# Designing a nanobody against the hydrogenase maturation factor HypA

The binder covers a surface of HypA, from a Thorarchaeota archaeon, made up of the N-terminus and the helix after it, a nearby loop, a short helical patch and an exposed strand. All structures and binding effects here are computed, not measured, and may be mistaken.

Target sequence: MHEFSAACSIVDAALEGAKGHDIKRITSVNIDLGEFTFLIPEQLAFNFEIASQNTILEGAELKISPVKGRLLCSECGYEGEVEPDPDVPEQIAMFAPMKCPKCGSSATEITGGKEFVITNIEAEVAT

Starting nanobody: QVQLVESGGGLVQAGGSLRLSCAASGRSFIIFDMGWFRQAPGKEREFVAAIDWSDGSTYYADSVKGRFTISRDNAKNTVYLQMNSLKPEDTAVYYCAAKILERDGFKFTLYDYWGQGTQVTVSS

Backbone model:
Amino acid sequence: MHEFSAACSIVDAALEGAKGHDIKRITSVNIDLGEFTFLIPEQLAFNFEIASQNTILEGAELKISPVKGRLLCSECGYEGEVEPDPDVPEQIAMFAPMKCPKCGSSATEITGGKEFVITNIEAEVAT
Amino acid sequence: QVQLVESGGGLVQAGGSLRLSCAASGRSFIIFDMGWFRQAPGKEREFVAAIDWSDGSTYYADSVKGRFTISRDNAKNTVYLQMNSLKPEDTAVYYCAAKILERDGFKFTLYDYWGQGTQVTVSS
Repeated sequence: MHEFSAACSIVDAALEGAKGHDIKRITSVNIDLGEFTFLIPEQLAFNFEIASQNTILEGAELKISPVKGRLLCSECGYEGEVEPDPDVPEQIAMFAPMKCPKCGSSATEITGGKEFVITNIEAEVAT
Repeated sequence: QVQLVESGGGLVQAGGSLRLSCAASGRSFIIFDMGWFRQAPGKEREFVAAIDWSDGSTYYADSVKGRFTISRDNAKNTVYLQMNSLKPEDTAVYYCAAKILERDGFKFTLYDYWGQGTQVTVSS
């Protein structure tokens, strides 16, 4: 599952961010998770628990805040939120143009929701 | 940035076979999926086959099931399309596509990459 690969990357990023600091352990990691990454929050959190074992992140909580997809339509000028189509397989959905929710045009661009960001890391420092 | 490079297209008689290859290269990337799309003249680009890079699950368009086989080489970041029992209606430009997660510090972006395409022509 993609969630495991993503979780391993989150762990690597957090460990890299902790380098050069005297950190005893990491207790939580906050992420904003875009809908068009197609990563399932509960599966991502489960795989994060697995990927964090035997690191300073062991036992840390992955706190996930969903971010809705956004779209710009060049036909009618709609700019706003859009939902992924649940009837299109994930492997195909990101290659097909999204239709504008207002006018139905395929002349669209996804402007948000294709990323996730670590927004905060909480840690215990060594004394 | 990632590049996708296709190879293996060409001219073949109906009933023949071709094997397409597509290699992903670049710095600091994770492949989520790779696959193949095709576009015949005057038609929209259509899905052909895809492979989930995490578990190797394969997906096929109905028009190619039983004739085409998608496979991968993880070590080379390469996807293959074995095309057997080719028909004139398989004539198209075949595009490699990939969904790739790229990291920049604390930001991770899922990109869609496309190859330049390779021509497959099936004569009757």

Numbering is sequential along each chain and follows no antibody scheme. Each trial makes its swaps in the baseline, the best nanobody so far.

## The CDR loops, from the target's N-terminus to its strand

Trial 1, D52A/T109A, is much less likely to bind, by the model. In CDR2, Asp52 grazes target His2 and Gln91, while alanine reaches only Gln91. In CDR3, Thr109 loses its light touch on target Lys114 and Glu115. Such faint contacts do not explain so large a drop.

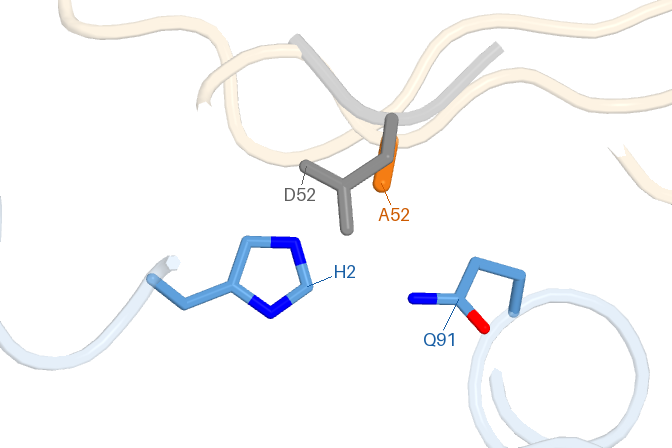
D52A beside target His2 and Gln91, with the old side chain gray, the new one orange and target residues blue, as in all the close-ups. Only one of the repeated predictions is pictured each time, with dashes for its possible hydrogen bonds; a bond that most other predictions lack is treated as absent in the text.

Trial 2, I30L/L110F, is predicted to be harmless but brings no gain. Position 30 still brushes target Ser5 and Ser9. Leu110 lies against target Thr37 and Met94 and makes a backbone hydrogen bond to Lys114. Phenylalanine keeps Thr37 and trades the rest for Leu39 and Phe116, apparently an even exchange. The starting design remains the baseline.

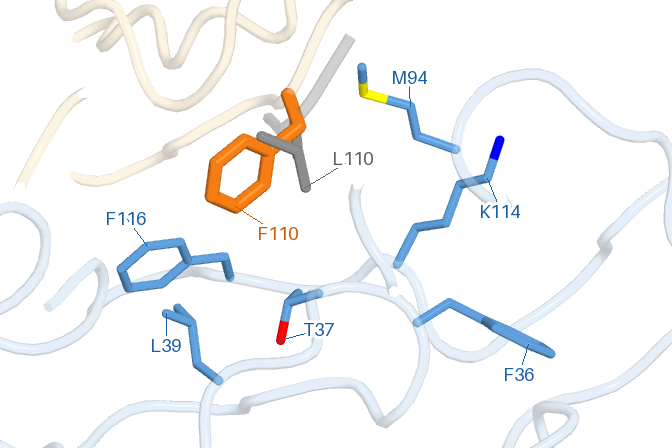
L110F with target Thr37, Leu39, Met94, Lys114 and Phe116.

In trial 3, F32H/A98I is disfavored by the calculation. CDR1's Phe32 rests on target His2 and Leu39, whereas the more polar histidine takes up Met94 in place of Leu39. Position 98 only skims target Phe95 either way. Lost hydrophobic packing is a plausible cause, though crowding by isoleucine is also possible.

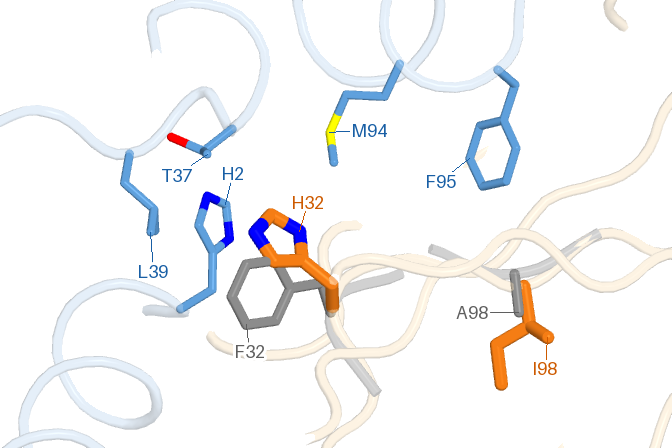
F32H/A98I near target His2, Leu39, Met94 and Phe95.

Trial 4, Y59A/F108I, is expected to hurt. Ala59 still meets target Gln91 and adds Ile92. Ile108 exchanges target Ala13 for Ile10 and loses the backbone hydrogen bond to Phe116. The binder's Phe106 also loses its backbone bond to target Ile118, and its Arg103 the salt bridge to Glu16. This suggests a loosened CDR3, without showing which swap is responsible.

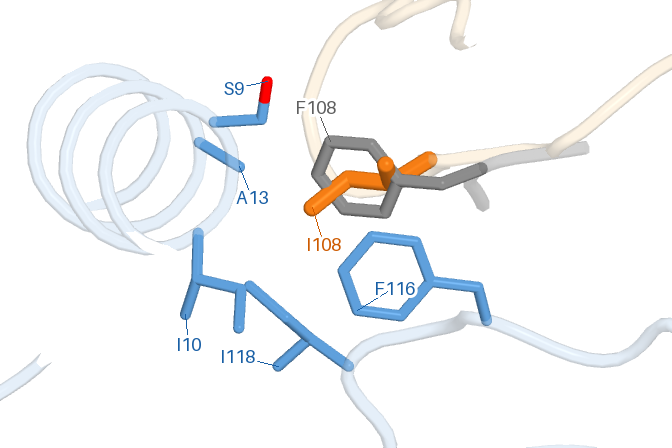
F108I among target Ser9, Ile10, Ala13, Phe116 and Ile118.

The calculation is indifferent to trial 5, A98G/L101F. Position 98 stays at the fringe of target Phe95, and the new ring at 101 extends from target Phe116 to Ala6 and Ser9. The wider contact brings no net benefit, so the pair is dropped.

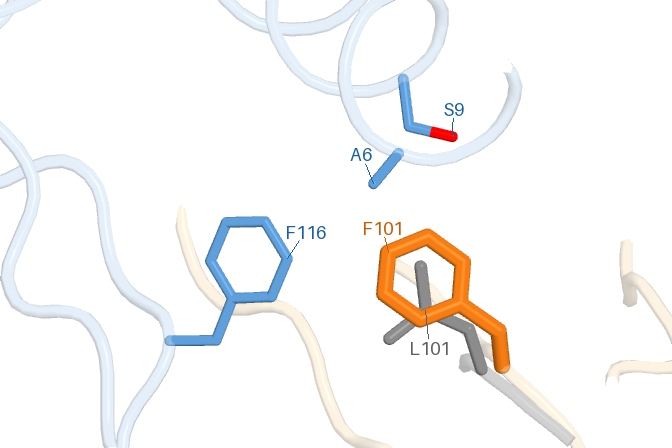
L101F with target Ala6, Ser9 and Phe116.

## The helical patch around target Met94 and Phe95

Trial 6, D33E/L110F, is expected to be a weaker binder. Asp33 hydrogen-bonds to target His2 and touches Gln91. Glutamate loses the bond and reaches target Phe95, which loses contact with the binder's Trp114. Phe110 behaves as in trial 2, so suspicion falls on the longer acid, whose charge may suit this greasy patch poorly.

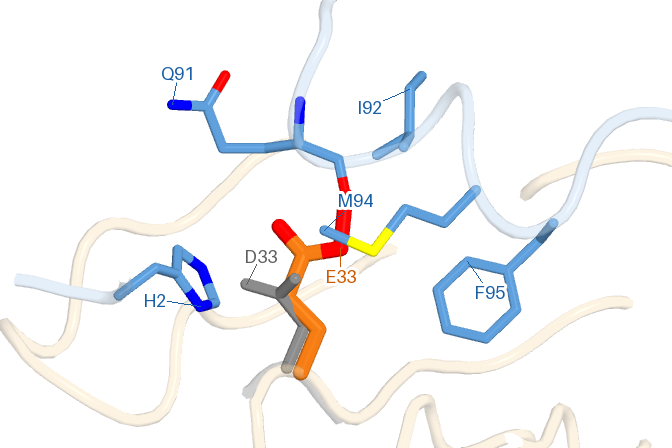
D33E near target His2, Gln91 and Phe95.

Trial 7, D33V/K99M, is more likely to bind, by the model, and becomes the baseline. Val33 sits against target Gln91 and Phe95, and the binder's Asp52 takes over hydrogen bonding to His2. Met99 covers target Met94 and Phe95 as lysine did. Removing charges beside nonpolar side chains probably lowers the cost of shedding water, but the swaps share the credit.

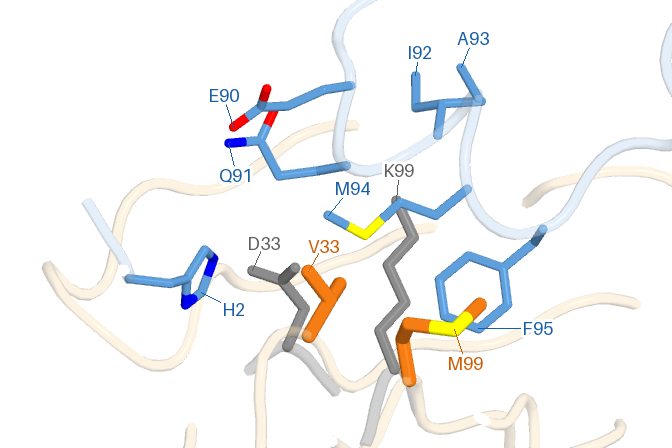
D33V/K99M around target His2, Gln91, Met94 and Phe95.

## CDR3 on the strand, CDR1 and CDR2 by the N-terminus

Trial 8, F106L/F108L, is predicted to be harmless, though no improvement. Phe106 spans target Ala13, Gly17, Ile118 and Ile121, with a backbone bond to Ile118; leucine retains only Gly17. Leu108 holds its hydrophobic neighbors and adds target Ala13, but loses the backbone bond to Phe116. The contacts leave it unclear why these losses cost so little, and the baseline stays.

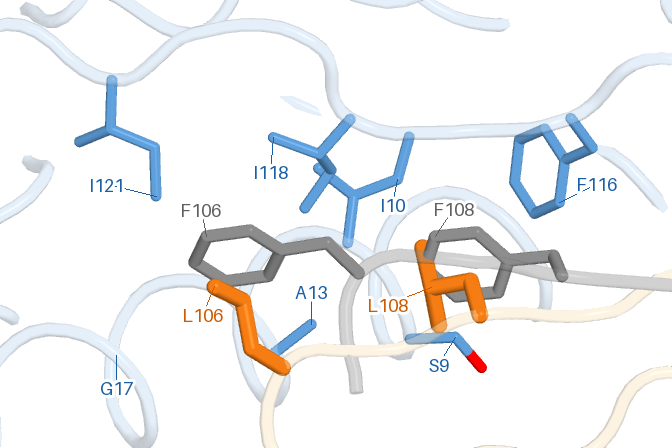
F106L/F108L with target Ala13, Gly17, Phe116, Ile118 and Ile121.

F32L, alone in trial 9, is predicted to be harmful. Leucine still touches target His2 but gives up both the backbone hydrogen bond to it and the contact with Leu39. The binder's Asp52 loses its bond to His2 as well. The larger, flat ring seems to hold this corner together.

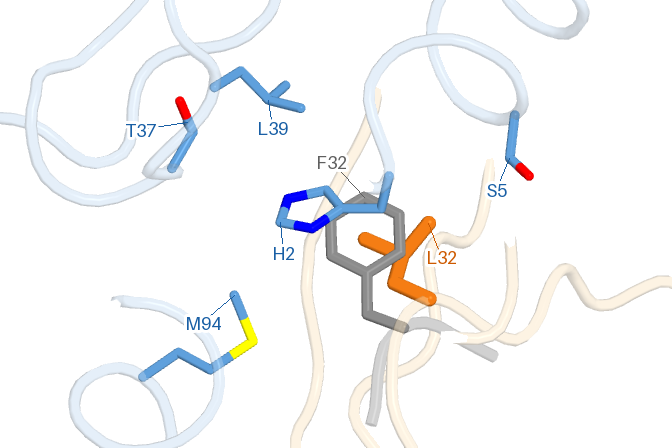
F32L near target His2, Ser5 and Leu39.

The calculation disfavors trial 10, V33L/D52T. Leu33 meets target Gln91 and Phe95 just as valine does. Asp52 hydrogen-bonds to target His2 and Gln91, while threonine merely grazes Gln91. Losing those bonds may outweigh any relief from removing an acid near target Glu90, although leucine's extra bulk could contribute.

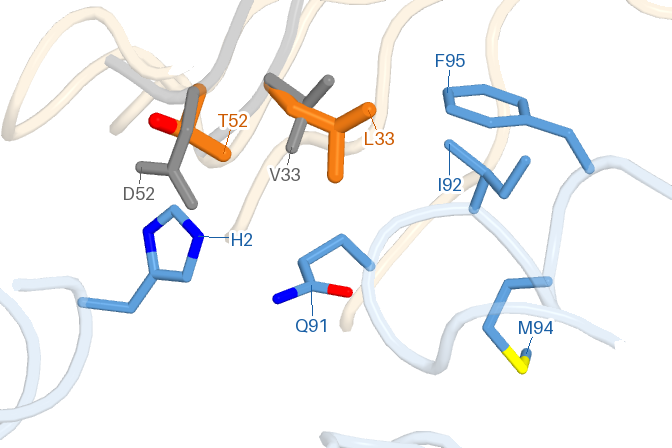
V33L/D52T with target His2, Gln91 and Phe95.

Trial 11, K107R, is about as likely to bind as the baseline, by the model, and is not kept. Both side chains are long and positive, and both only skirt target Phe116 and Val117.

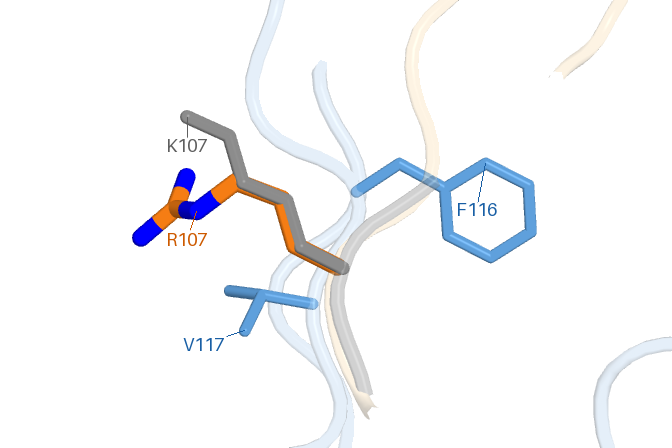
K107R beside target Phe116 and Val117.

Trial 12, S54Y/F106T, is expected to hurt. Tyr54 still touches target Met1 but loses serine's hydrogen bond to its backbone. Thr106 stays bonded to and packed against target Ile118, letting go of Ala13, Gly17 and Ile121. Since trial 8 tolerates lost packing at 106, the cause may be threonine's polarity or the tyrosine.

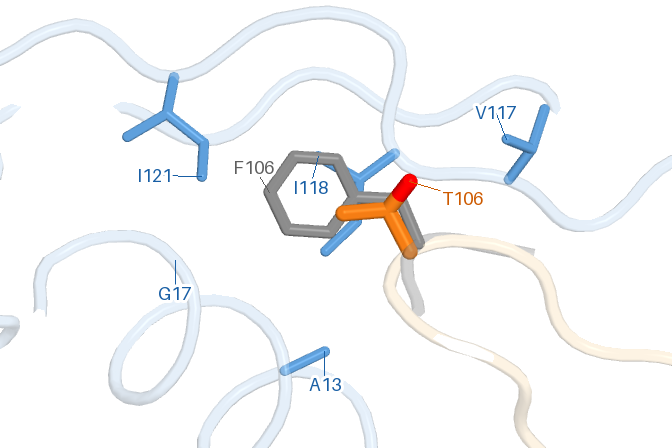
F106T with target Ala13, Gly17, Ile118 and Ile121.

## Between the helical patch and the strand

Trial 13, M99A, is expected to be a stronger binder and is the new baseline. Alanine still contacts target Met94 and Phe95. The binder's Phe32 now reaches Met94, and its Lys107 settles onto target Glu115 and Val117. A methyl group appears to be enough here, perhaps leaving room for neighbors to close in.

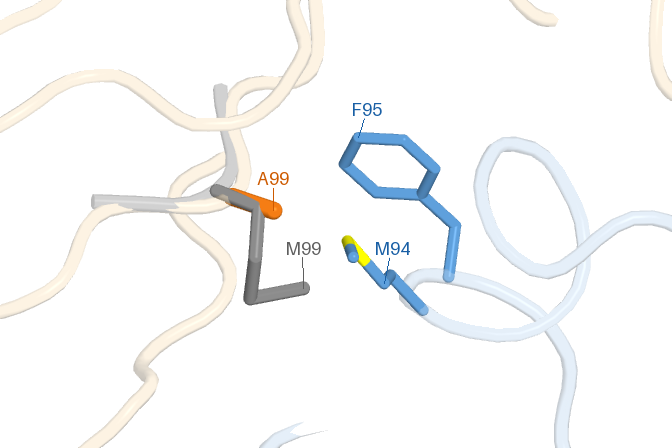
M99A against target Met94 and Phe95.

Trial 14, F32L/K107E, is strongly disfavored by the calculation. Leu32 keeps target His2 but loses Leu39 and Met94. Glu107 keeps target Val117 and leaves Glu115, as like-charge repulsion would suggest. The drop exceeds that in trial 9, but Phe32 now has more to lose, so the charge reversal may not account for the whole difference.

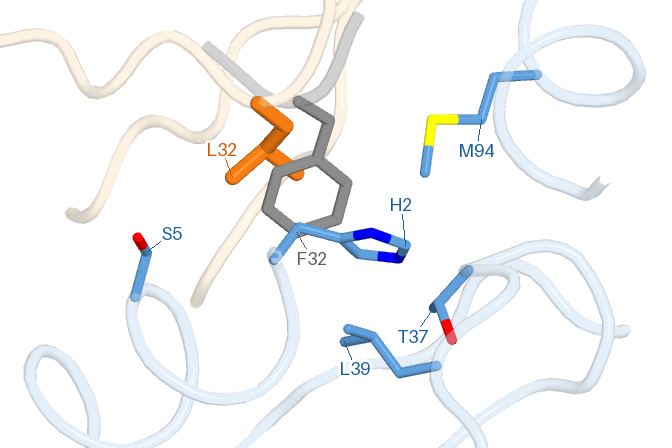
F32L with target His2, Leu39 and Met94.

In trial 15, A50V/F108N is predicted to be helpful, and both swaps enter the baseline. Ala50 hardly reaches target Gln91, whereas valine presses against both Gln91 and Phe95. Asn108 gives up target Ala13 and Ile118, keeps the packing and backbone bond with Phe116, and hydrogen-bonds to Ser9. The gain could come from the filled space, the new polar partner, or both.

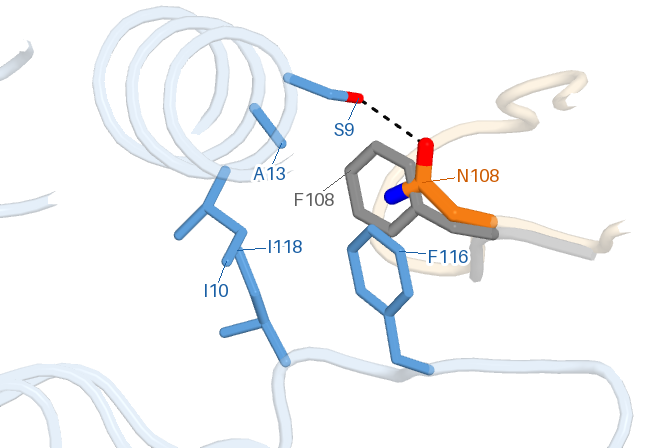
F108N near target Ser9, Ala13, Phe116 and Ile118.

Trial 16, F32Y/D112E, is less likely to bind, by the model. Tyr32 gains a hydrogen bond to the backbone of target Thr37 but loses Leu39. The binder's Asp112 forms a salt bridge with target Lys114, which the longer glutamate abandons to brush Met94 and Phe95. Either loss could outweigh the new bond.

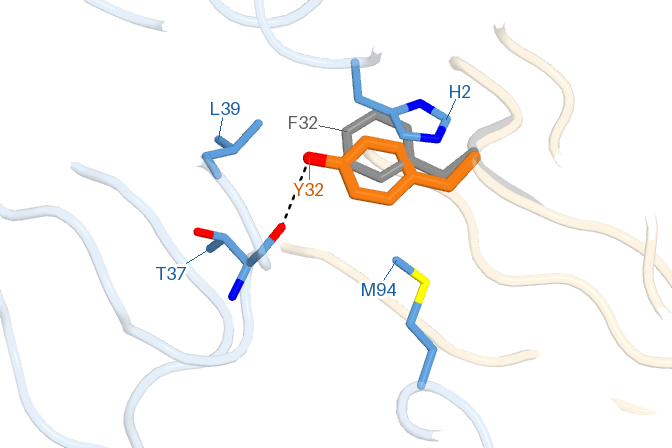
F32Y with target His2, Thr37, Leu39 and Met94.

Trial 17, L110I, is predicted to be harmful. Isoleucine preserves the contact with target Thr37 and the backbone bond to Lys114 but misses Met94, and the binder's Phe32 comes away from Leu39 and Met94. Branching near the backbone probably fits poorly here. Phenylalanine also misses Met94 in trial 2, but finds other hydrophobic partners.

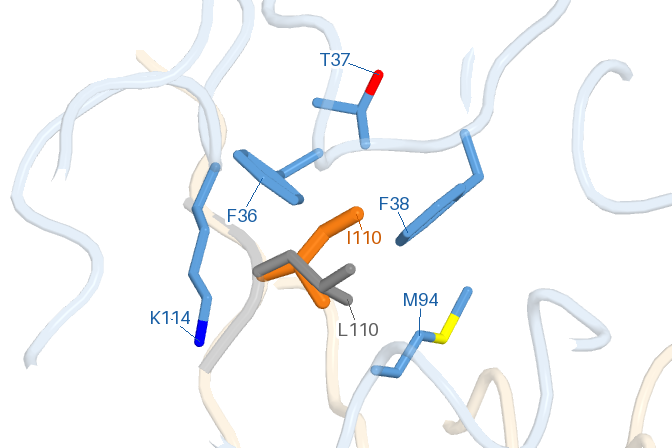
L110I near target Thr37, Met94 and Lys114.

## The whole interface

The best design comes from trial 15 and carries D33V/A50V/K99A/F108N. It is expected to be a much stronger binder than the starting nanobody, and its modelled interface is confident.

Final nanobody: QVQLVESGGGLVQAGGSLRLSCAASGRSFIIFVMGWFRQAPGKEREFVAVIDWSDGSTYYADSVKGRFTISRDNAKNTVYLQMNSLKPEDTAVYYCAAAILERDGFKNTLYDYWGQGTQVTVSS

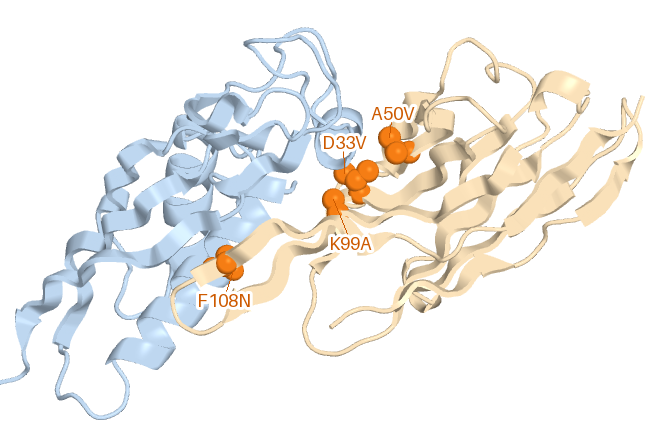
The final complex, with the target pale blue, the binder pale orange and side chains that differ from the start as orange spheres.

Around target Gln91, Met94 and Phe95, the predictions favor compact nonpolar side chains: the binder's Val33, Val50 and Ala99, alongside its framework Phe37 and Trp114. Only the alanine's benefit is shown in isolation. Near the N-terminus, they favor the binder's Phe32 bridging target His2, Leu39 and Met94, with Asp52 bonding to His2 and Gln91.

Along the target's strand, the favored design has backbone hydrogen bonds from binder positions 106, 108 and 110 to Ile118, Phe116 and Lys114. It uses a hydrophobic residue at 106, asparagine facing target Ser9 at 108, and leucine at 110. Its Arg103 and Asp112 form salt bridges with target Glu16 and Lys114, and either lysine or arginine serves at 107.

The clearest swaps to avoid are F32L and L110I, each predicted to hurt alone. On the less certain evidence of paired swaps, the predictions also argue against histidine or tyrosine at 32, replacing Asp52, and glutamate at 33, 107 or 112.